Target, a transglutaminase-like domain-containing protein from Enterobacterales: MKNLINDVATEARALLNGILADCDTDDTTGTCLFASLLLARLAHSKGLLAVIRGGDGKADGGLFTIHGGYGHYWCEISINDELHIVDISADQFGFEGVIVKSINEAEGWPRYIPGNQDVVNAGVEELFNHGY

Starting antibody Fv, numbered sequentially along each chain: VH: QVQLVQSGAEVKKPGASVKVSCKASGETRGSGKMNWVRQAPGQGLEWMGEIQIGLGTTYYDEKFQGRVTMTRDTSISTAYMELSRLRSDDTAVYYCARYYFSPFQLHLYWGQGTTVTVSS VL: DIQMTQSPSFLSASVGDRVTITCRASQSINDSLAWYQQKPEKAPKRLIYKASKLLSGVPSRFSGSGSGTEFTLTISSLQPEDFATYYCQQRKSKPRTFGQGTKLEIK

Every structure and change in binding described here is a computed prediction, not a measurement.

## Round 1

Q: Heavy-chain Gln105 grazes target Cys23, while light-chain Lys50 hydrogen-bonds to the target's Ala21 backbone and rests against its Asp22 and Asp24. How is binding affected by Gln105Lys + Lys50Arg?

A: Negatively, the prediction says, so the starting design remains the incumbent, the best so far. No reliable bound structure emerges to show which mutation is responsible.

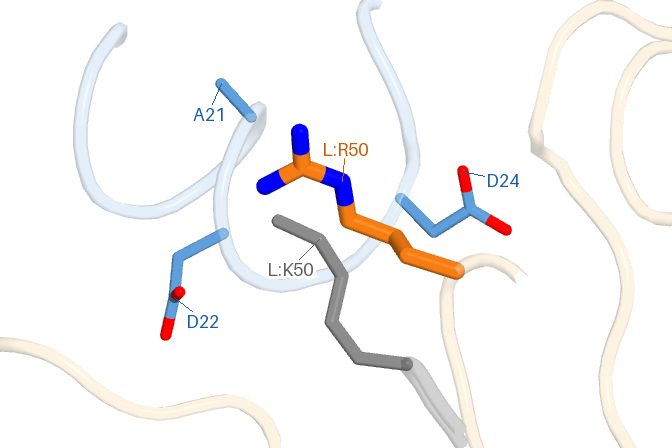
Light-chain Lys50Arg near target Ala21, Asp22 and Asp24, with the old side chain gray, the new one orange and target residues blue. Each close-up shows one of several predicted models, with close polar atoms joined by dashes; the text follows the consensus of the predictions, so the two can differ.

## Round 2

Q: Heavy-chain Leu55 lies against target Phe93, and heavy-chain Tyr100 has no lasting target contact. In which direction does Leu55Phe + Tyr100His move binding, if any?

A: Downward: predicted binding deteriorates, and the incumbent stays. The variant cannot be placed with confidence, leaving the cause open.

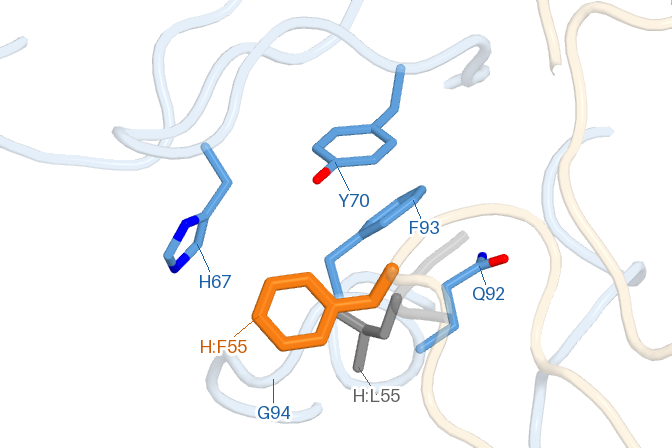
Heavy-chain Leu55Phe near target Tyr70, Gln92 and Phe93.

## Round 3

Q: Heavy-chain Lys33 forms a salt bridge with target Asp27 and touches target Thr29; heavy-chain Phe104 meets target Ile19. Does Lys33Gln + Phe104Gly make a better binder?

A: No, it is predicted to make a worse one and is dropped. The new contacts are uncertain, but losing either the charge or the aromatic ring could be costly.

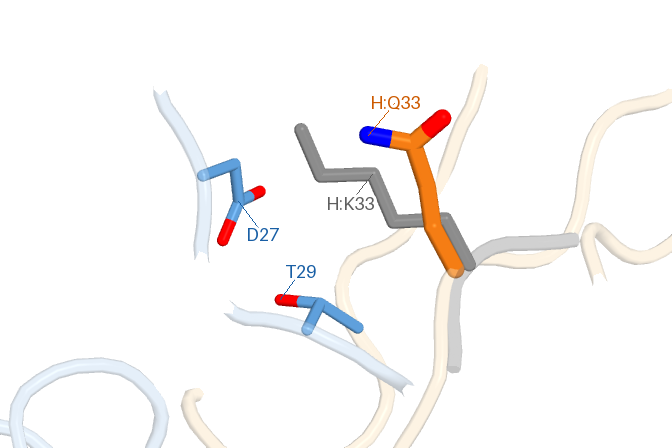
Heavy-chain Lys33Gln beside target Asp27 and Thr29.

## Round 4

Q: Heavy-chain Arg29 lies along target Gly55, Tyr73 and Val119 and pairs with target Asp60. What does Arg29Phe do to binding?

A: It weakens predicted binding, so Arg29 stays. No dependable pose results, but a rigid, neutral ring presumably cannot replace a flexible side chain that brings a positive charge to an aspartate.

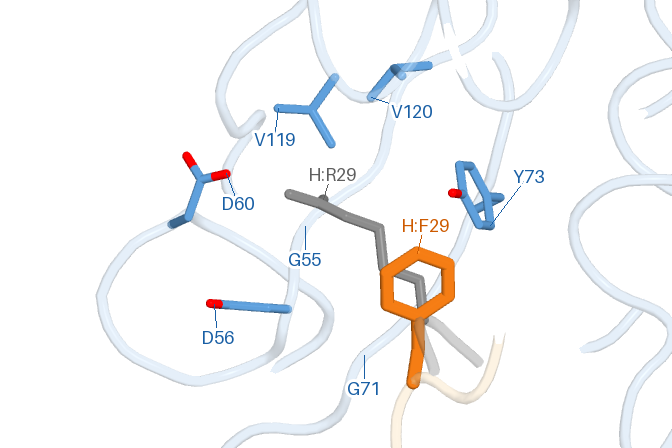
Heavy-chain Arg29Phe, laid onto the incumbent's pose, near target Asp60, Tyr73 and Val119.

## Round 5

Q: Heavy-chain Pro103 sits among target Phe34, Leu127, Gly131 and Tyr132, and heavy-chain Arg29 bridges to target Asp60. Which way does binding go with Arg29Phe + Pro103Leu?

A: Down, as modelled, and neither mutation is kept. The bound arrangement is unclear, and because Arg29Phe is unfavorable alone, this says little about Pro103Leu.

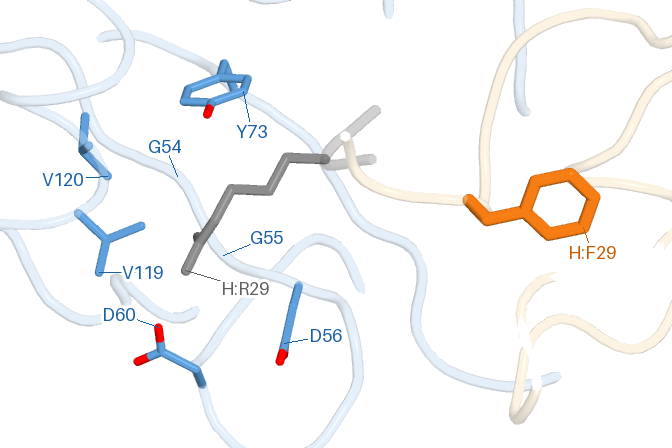
Heavy-chain Arg29Phe, overlaid on the incumbent's pose, near target Gly55, Asp60 and Tyr73.

## Round 6

Q: Heavy-chain Gln52 hydrogen-bonds to the target's Gln92 backbone, and light-chain Lys53 forms a salt bridge with target Asp22. Is Gln52Thr + Lys53Tyr an improvement?

A: No, binding is expected to worsen, and the incumbent holds. Shortening the glutamine or removing the lysine's charge might matter, but there is no trustworthy structure to settle it.

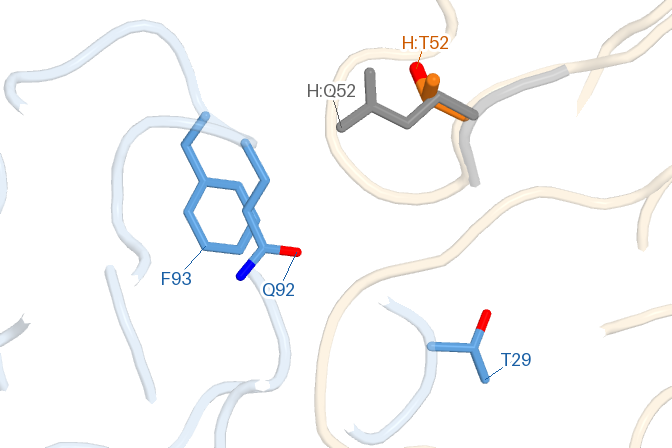
Heavy-chain Gln52Thr near target Thr29, Gln92 and Phe93.

## Round 7

Q: Heavy-chain Arg29 pairs with target Asp60, and light-chain Arg91 with target Asp24. How does binding respond to Arg29Phe + Arg91His?

A: Negatively, by prediction, so both are set aside. The contacts are unresolved, and Arg29Phe could account for the decline without Arg91His contributing.

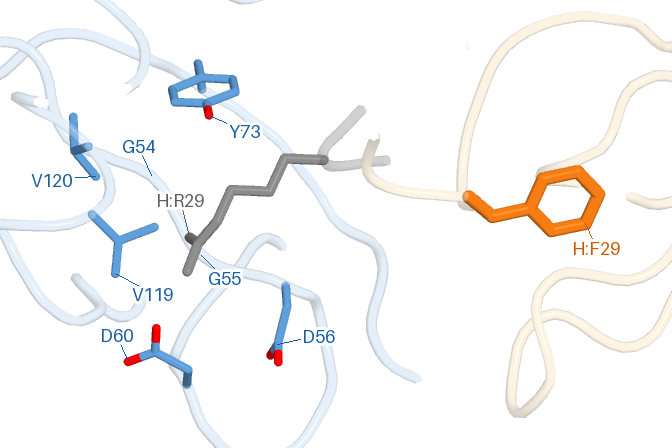
Heavy-chain Arg29Phe, placed on the incumbent's pose, near target Asp56, Asp60 and Tyr73.

## Round 8

Q: Heavy-chain Arg29 reaches target Asp60, while heavy-chain Gly30 bonds backbone to backbone with target Gly71. In which direction does Arg29Tyr + Gly30Thr shift binding?

A: Downward: computed binding falls, and the starting design is retained. No convincing pose appears. Tyrosine, like phenylalanine, lacks the arginine's charge, and threonine may also restrict a loop shape that glycine allows.

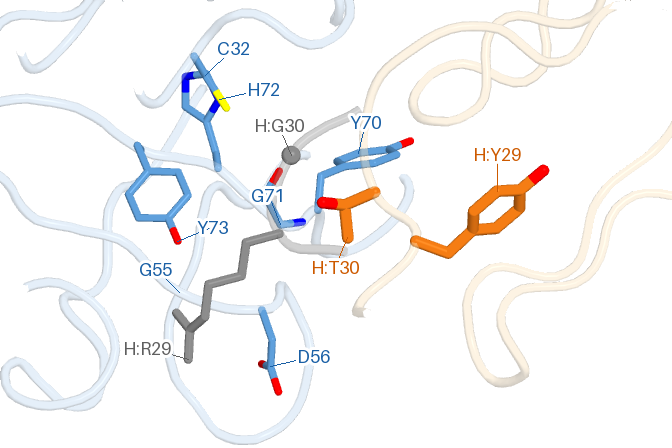
Heavy-chain Arg29Tyr + Gly30Thr, laid onto the incumbent's pose, near target Gly71, His72 and Tyr73.

## Round 9

Q: In heavy-chain CDR-H3, Phe104 touches target Ile19 and Leu106 touches target Thr25. Does Phe104Tyr + Leu106His make a better binder?

A: Yes, it is predicted to, and this variant becomes the incumbent. Tyr104 leans on target Phe128 and hydrogen-bonds to its backbone, while His106 meets target Cys23. Heavy-chain Glu27 gains contact with target Gly123 and Glu126, though light-chain Ser32 loses its bond to target Asp24. Tyrosine's hydroxyl may help by adding a polar anchor to the ring, but neither mutation is tested alone.

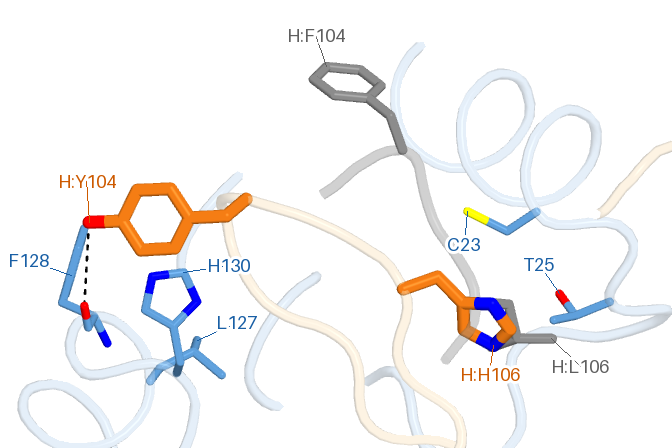
Heavy-chain Phe104Tyr + Leu106His near target Cys23, Thr25 and Phe128, with the old binder laid onto the new pose.

## Round 10

Q: Light-chain Arg91, in CDR-L3, rests on target Asp24 and forms a salt bridge with it. How is binding affected by Arg91Ser?

A: It isn't, really, according to the prediction, so the incumbent stands. Ser91 still touches target Asp24 and now hydrogen-bonds to it, although some heavy-chain contacts fade elsewhere. A small polar group apparently serves here about as well as a charge.

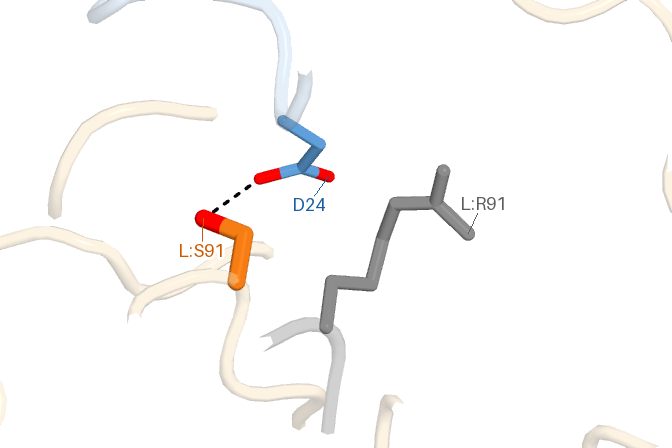
Light-chain Arg91Ser beside target Asp24.

## Round 11

Q: Heavy-chain Gln52, in CDR-H2, touches target Thr29 and bonds to the target's Gln92 backbone. Which way does Gln52Lys move binding?

A: Upward: modelled binding improves, and the mutation is carried forward. Lys52 trades those contacts for a salt bridge with target Asp27, while heavy-chain Ser31 loses a hydrogen bond to target Gln92. Positive charge probably suits this aspartate-rich target loop.

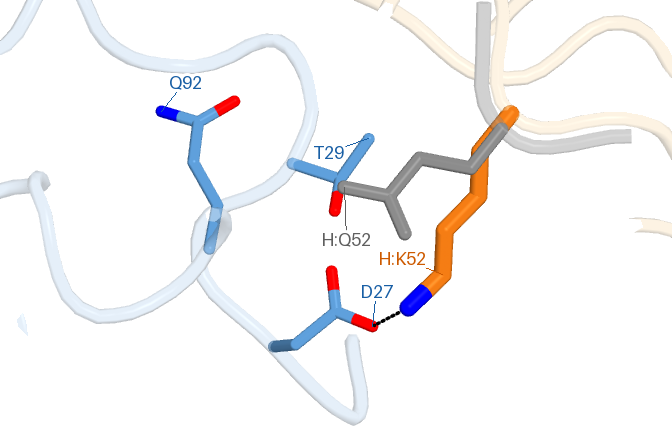
Heavy-chain Gln52Lys near target Asp27, Thr29 and Gln92.

## Round 12

Q: Heavy-chain Ser31 hydrogen-bonds to the target backbone at Gly30 and Gly71, and light-chain Arg91 lies against target Asp24. Does Ser31Asn + Arg91Ser improve the binder?

A: Yes, predicted binding improves, and both mutations join the incumbent. Asn31 keeps the bond to target Gly71, Ser91 hydrogen-bonds to target Asp24, and heavy-chain Arg29 gains a backbone bond with target His72. Since Arg91Ser alone changes little, Asn31 may help seat CDR-H1, though that comparison comes from a design without heavy-chain Lys52.

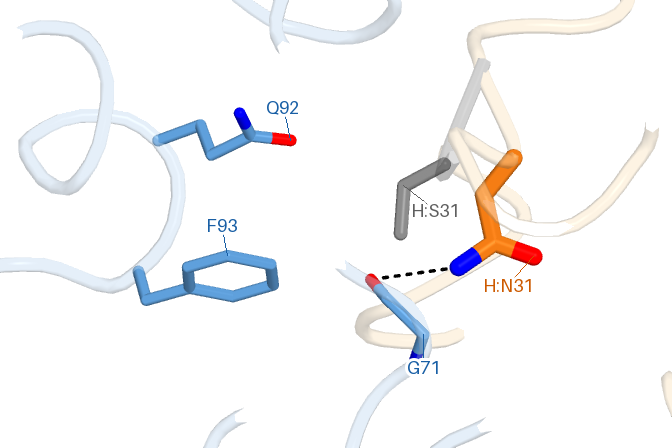
Heavy-chain Ser31Asn near target Gly71, Gln92 and Phe93.

## Round 13

Q: Heavy-chain Gly26 just brushes target Glu126, and light-chain Ser32 hydrogen-bonds to target Asp24 in the current incumbent. What effect does Gly26Met + Ser32Thr have on binding?

A: A strongly negative one, as computed, so neither is kept. Met26 settles against target Glu126 and His130, but Thr32 scarcely reaches target Asp24, and heavy-chain Glu27 loses its hydrogen bonds to target Tyr73 and Glu126. Added bulk at either site may displace well-aligned polar contacts.

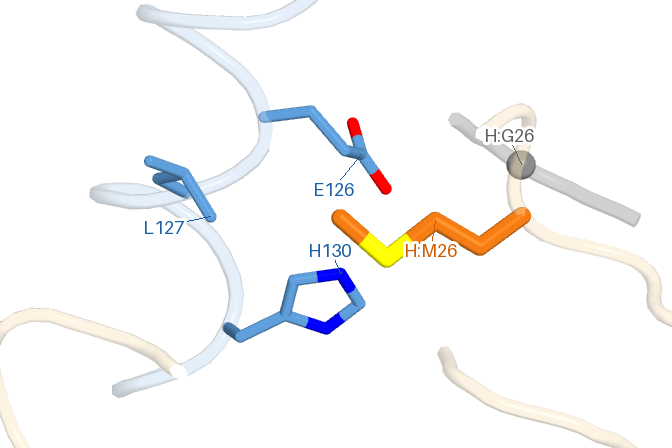
Heavy-chain Gly26Met near target Glu126, Leu127 and His130.

## Round 14

Q: Heavy-chain Pro103 now contacts target Leu127 and Phe128, and heavy-chain His106 contacts target Ile19, Cys23 and Phe34. In which direction does Pro103Gly + His106Leu take binding?

A: Sharply upward in the prediction, giving a new incumbent. Gly103 only skims the target, and the restored Leu106 rests on target Cys23. Their heavy-chain neighbors gain: Phe101 meets target Ile19, Ser102 bonds to the target's His130 backbone, and Tyr104 leaves target Phe128 for target Phe34. Heavy-chain Lys52, however, loses its salt bridge. A more flexible CDR-H3 may fit the target's helices better, but the mutations' contributions cannot be separated.

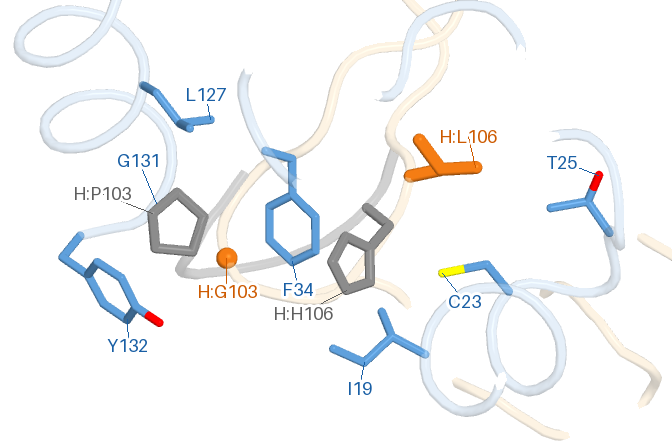
Heavy-chain Pro103Gly + His106Leu near target Ile19, Cys23, Phe34 and Leu127.

## Round 15

Q: Heavy-chain Leu55 nestles against target Tyr70 and Phe93. Does Leu55Gly make a better binder?

A: No, it is predicted to make a far worse one, and Leu55 stays. Gly55 has only faint contact with target Tyr70, and heavy-chain Arg29 loses a salt bridge to target Asp56. The target's aromatic patch likely needs a hydrophobic side chain to cover it.

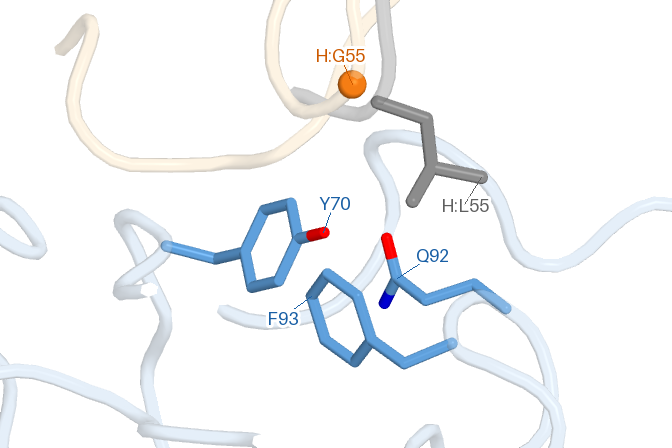
Heavy-chain Leu55Gly near target Tyr70, Gln92 and Phe93.

## Round 16

Q: Heavy-chain Gly32 lightly touches target Thr29 and Gly30, while heavy-chain Phe101 fits among target Ile19, Leu20, Thr31 and Phe34. How is binding affected by Gly32Gln + Phe101Lys?

A: Very negatively, as modelled, and the incumbent remains. Gln32 stays in marginal contact, Lys101 retains only target Leu20, and heavy-chain Glu27 loses contacts too. Replacing a ring with a charge in a largely hydrophobic site is a plausible cause, though Gly32Gln may contribute.

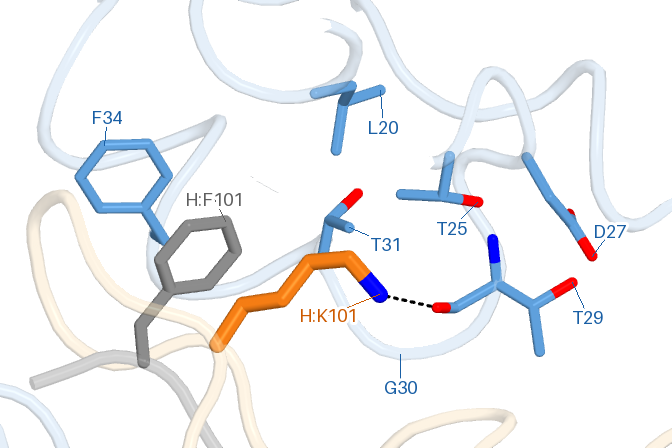
Heavy-chain Phe101Lys near target Leu20, Thr31 and Phe34.

## What the predictions favor

The best design overall, predicted to bind far better than the start, carries heavy-chain Ser31Asn + Gln52Lys + Pro103Gly + Phe104Tyr and light-chain Arg91Ser: VH: QVQLVQSGAEVKKPGASVKVSCKASGETRGNGKMNWVRQAPGQGLEWMGEIKIGLGTTYYDEKFQGRVTMTRDTSISTAYMELSRLRSDDTAVYYCARYYFSGYQLHLYWGQGTTVTVSS VL: DIQMTQSPSFLSASVGDRVTITCRASQSINDSLAWYQQKPEKAPKRLIYKASKLLSGVPSRFSGSGSGTEFTLTISSLQPEDFATYYCQQSKSKPRTFGQGTKLEIK

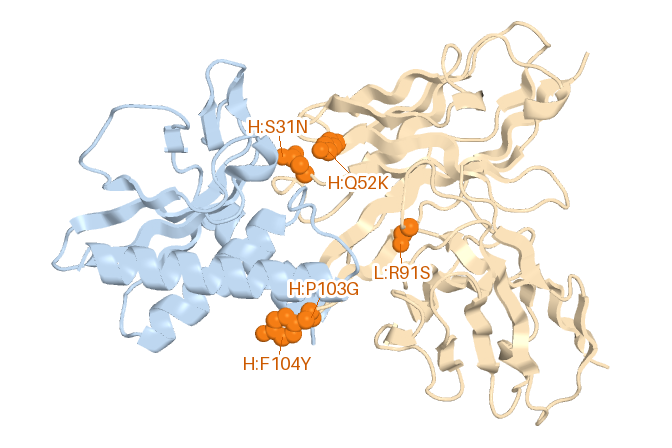
The final complex, with the target pale blue, the binder pale orange and side chains that differ from the start as orange spheres.

The predictions favor hydrophobic side chains on the target's nonpolar patches: heavy-chain Leu55 against target Tyr70 and Phe93, and heavy-chain Phe101 and Tyr104 against target Ile19 and Phe34. CDR-H3 fares best with flexible Gly103 together with nonpolar Leu106.

Around the target's aspartates, they favor positive or hydrogen-bonding partners. Heavy-chain Arg29 pairs with target Asp56 and Asp60, heavy-chain Lys33 with target Asp27, and light-chain Lys53 with target Asp22. Lysine also suits heavy-chain position 52, although its salt bridge does not persist. Light-chain Ser32 and Ser91 supply small polar partners for target Asp24, while heavy-chain Glu27 and Asn31 hydrogen-bond to target Tyr73 and Gly71, respectively.

They disfavor an aromatic replacement for heavy-chain Arg29 and glycine in place of heavy-chain Leu55. Less certainly, because the mutations come in pairs, they argue against a charge at heavy-chain position 101 and extra bulk at heavy-chain Gly26, Gly30 and Gly32 or light-chain Ser32.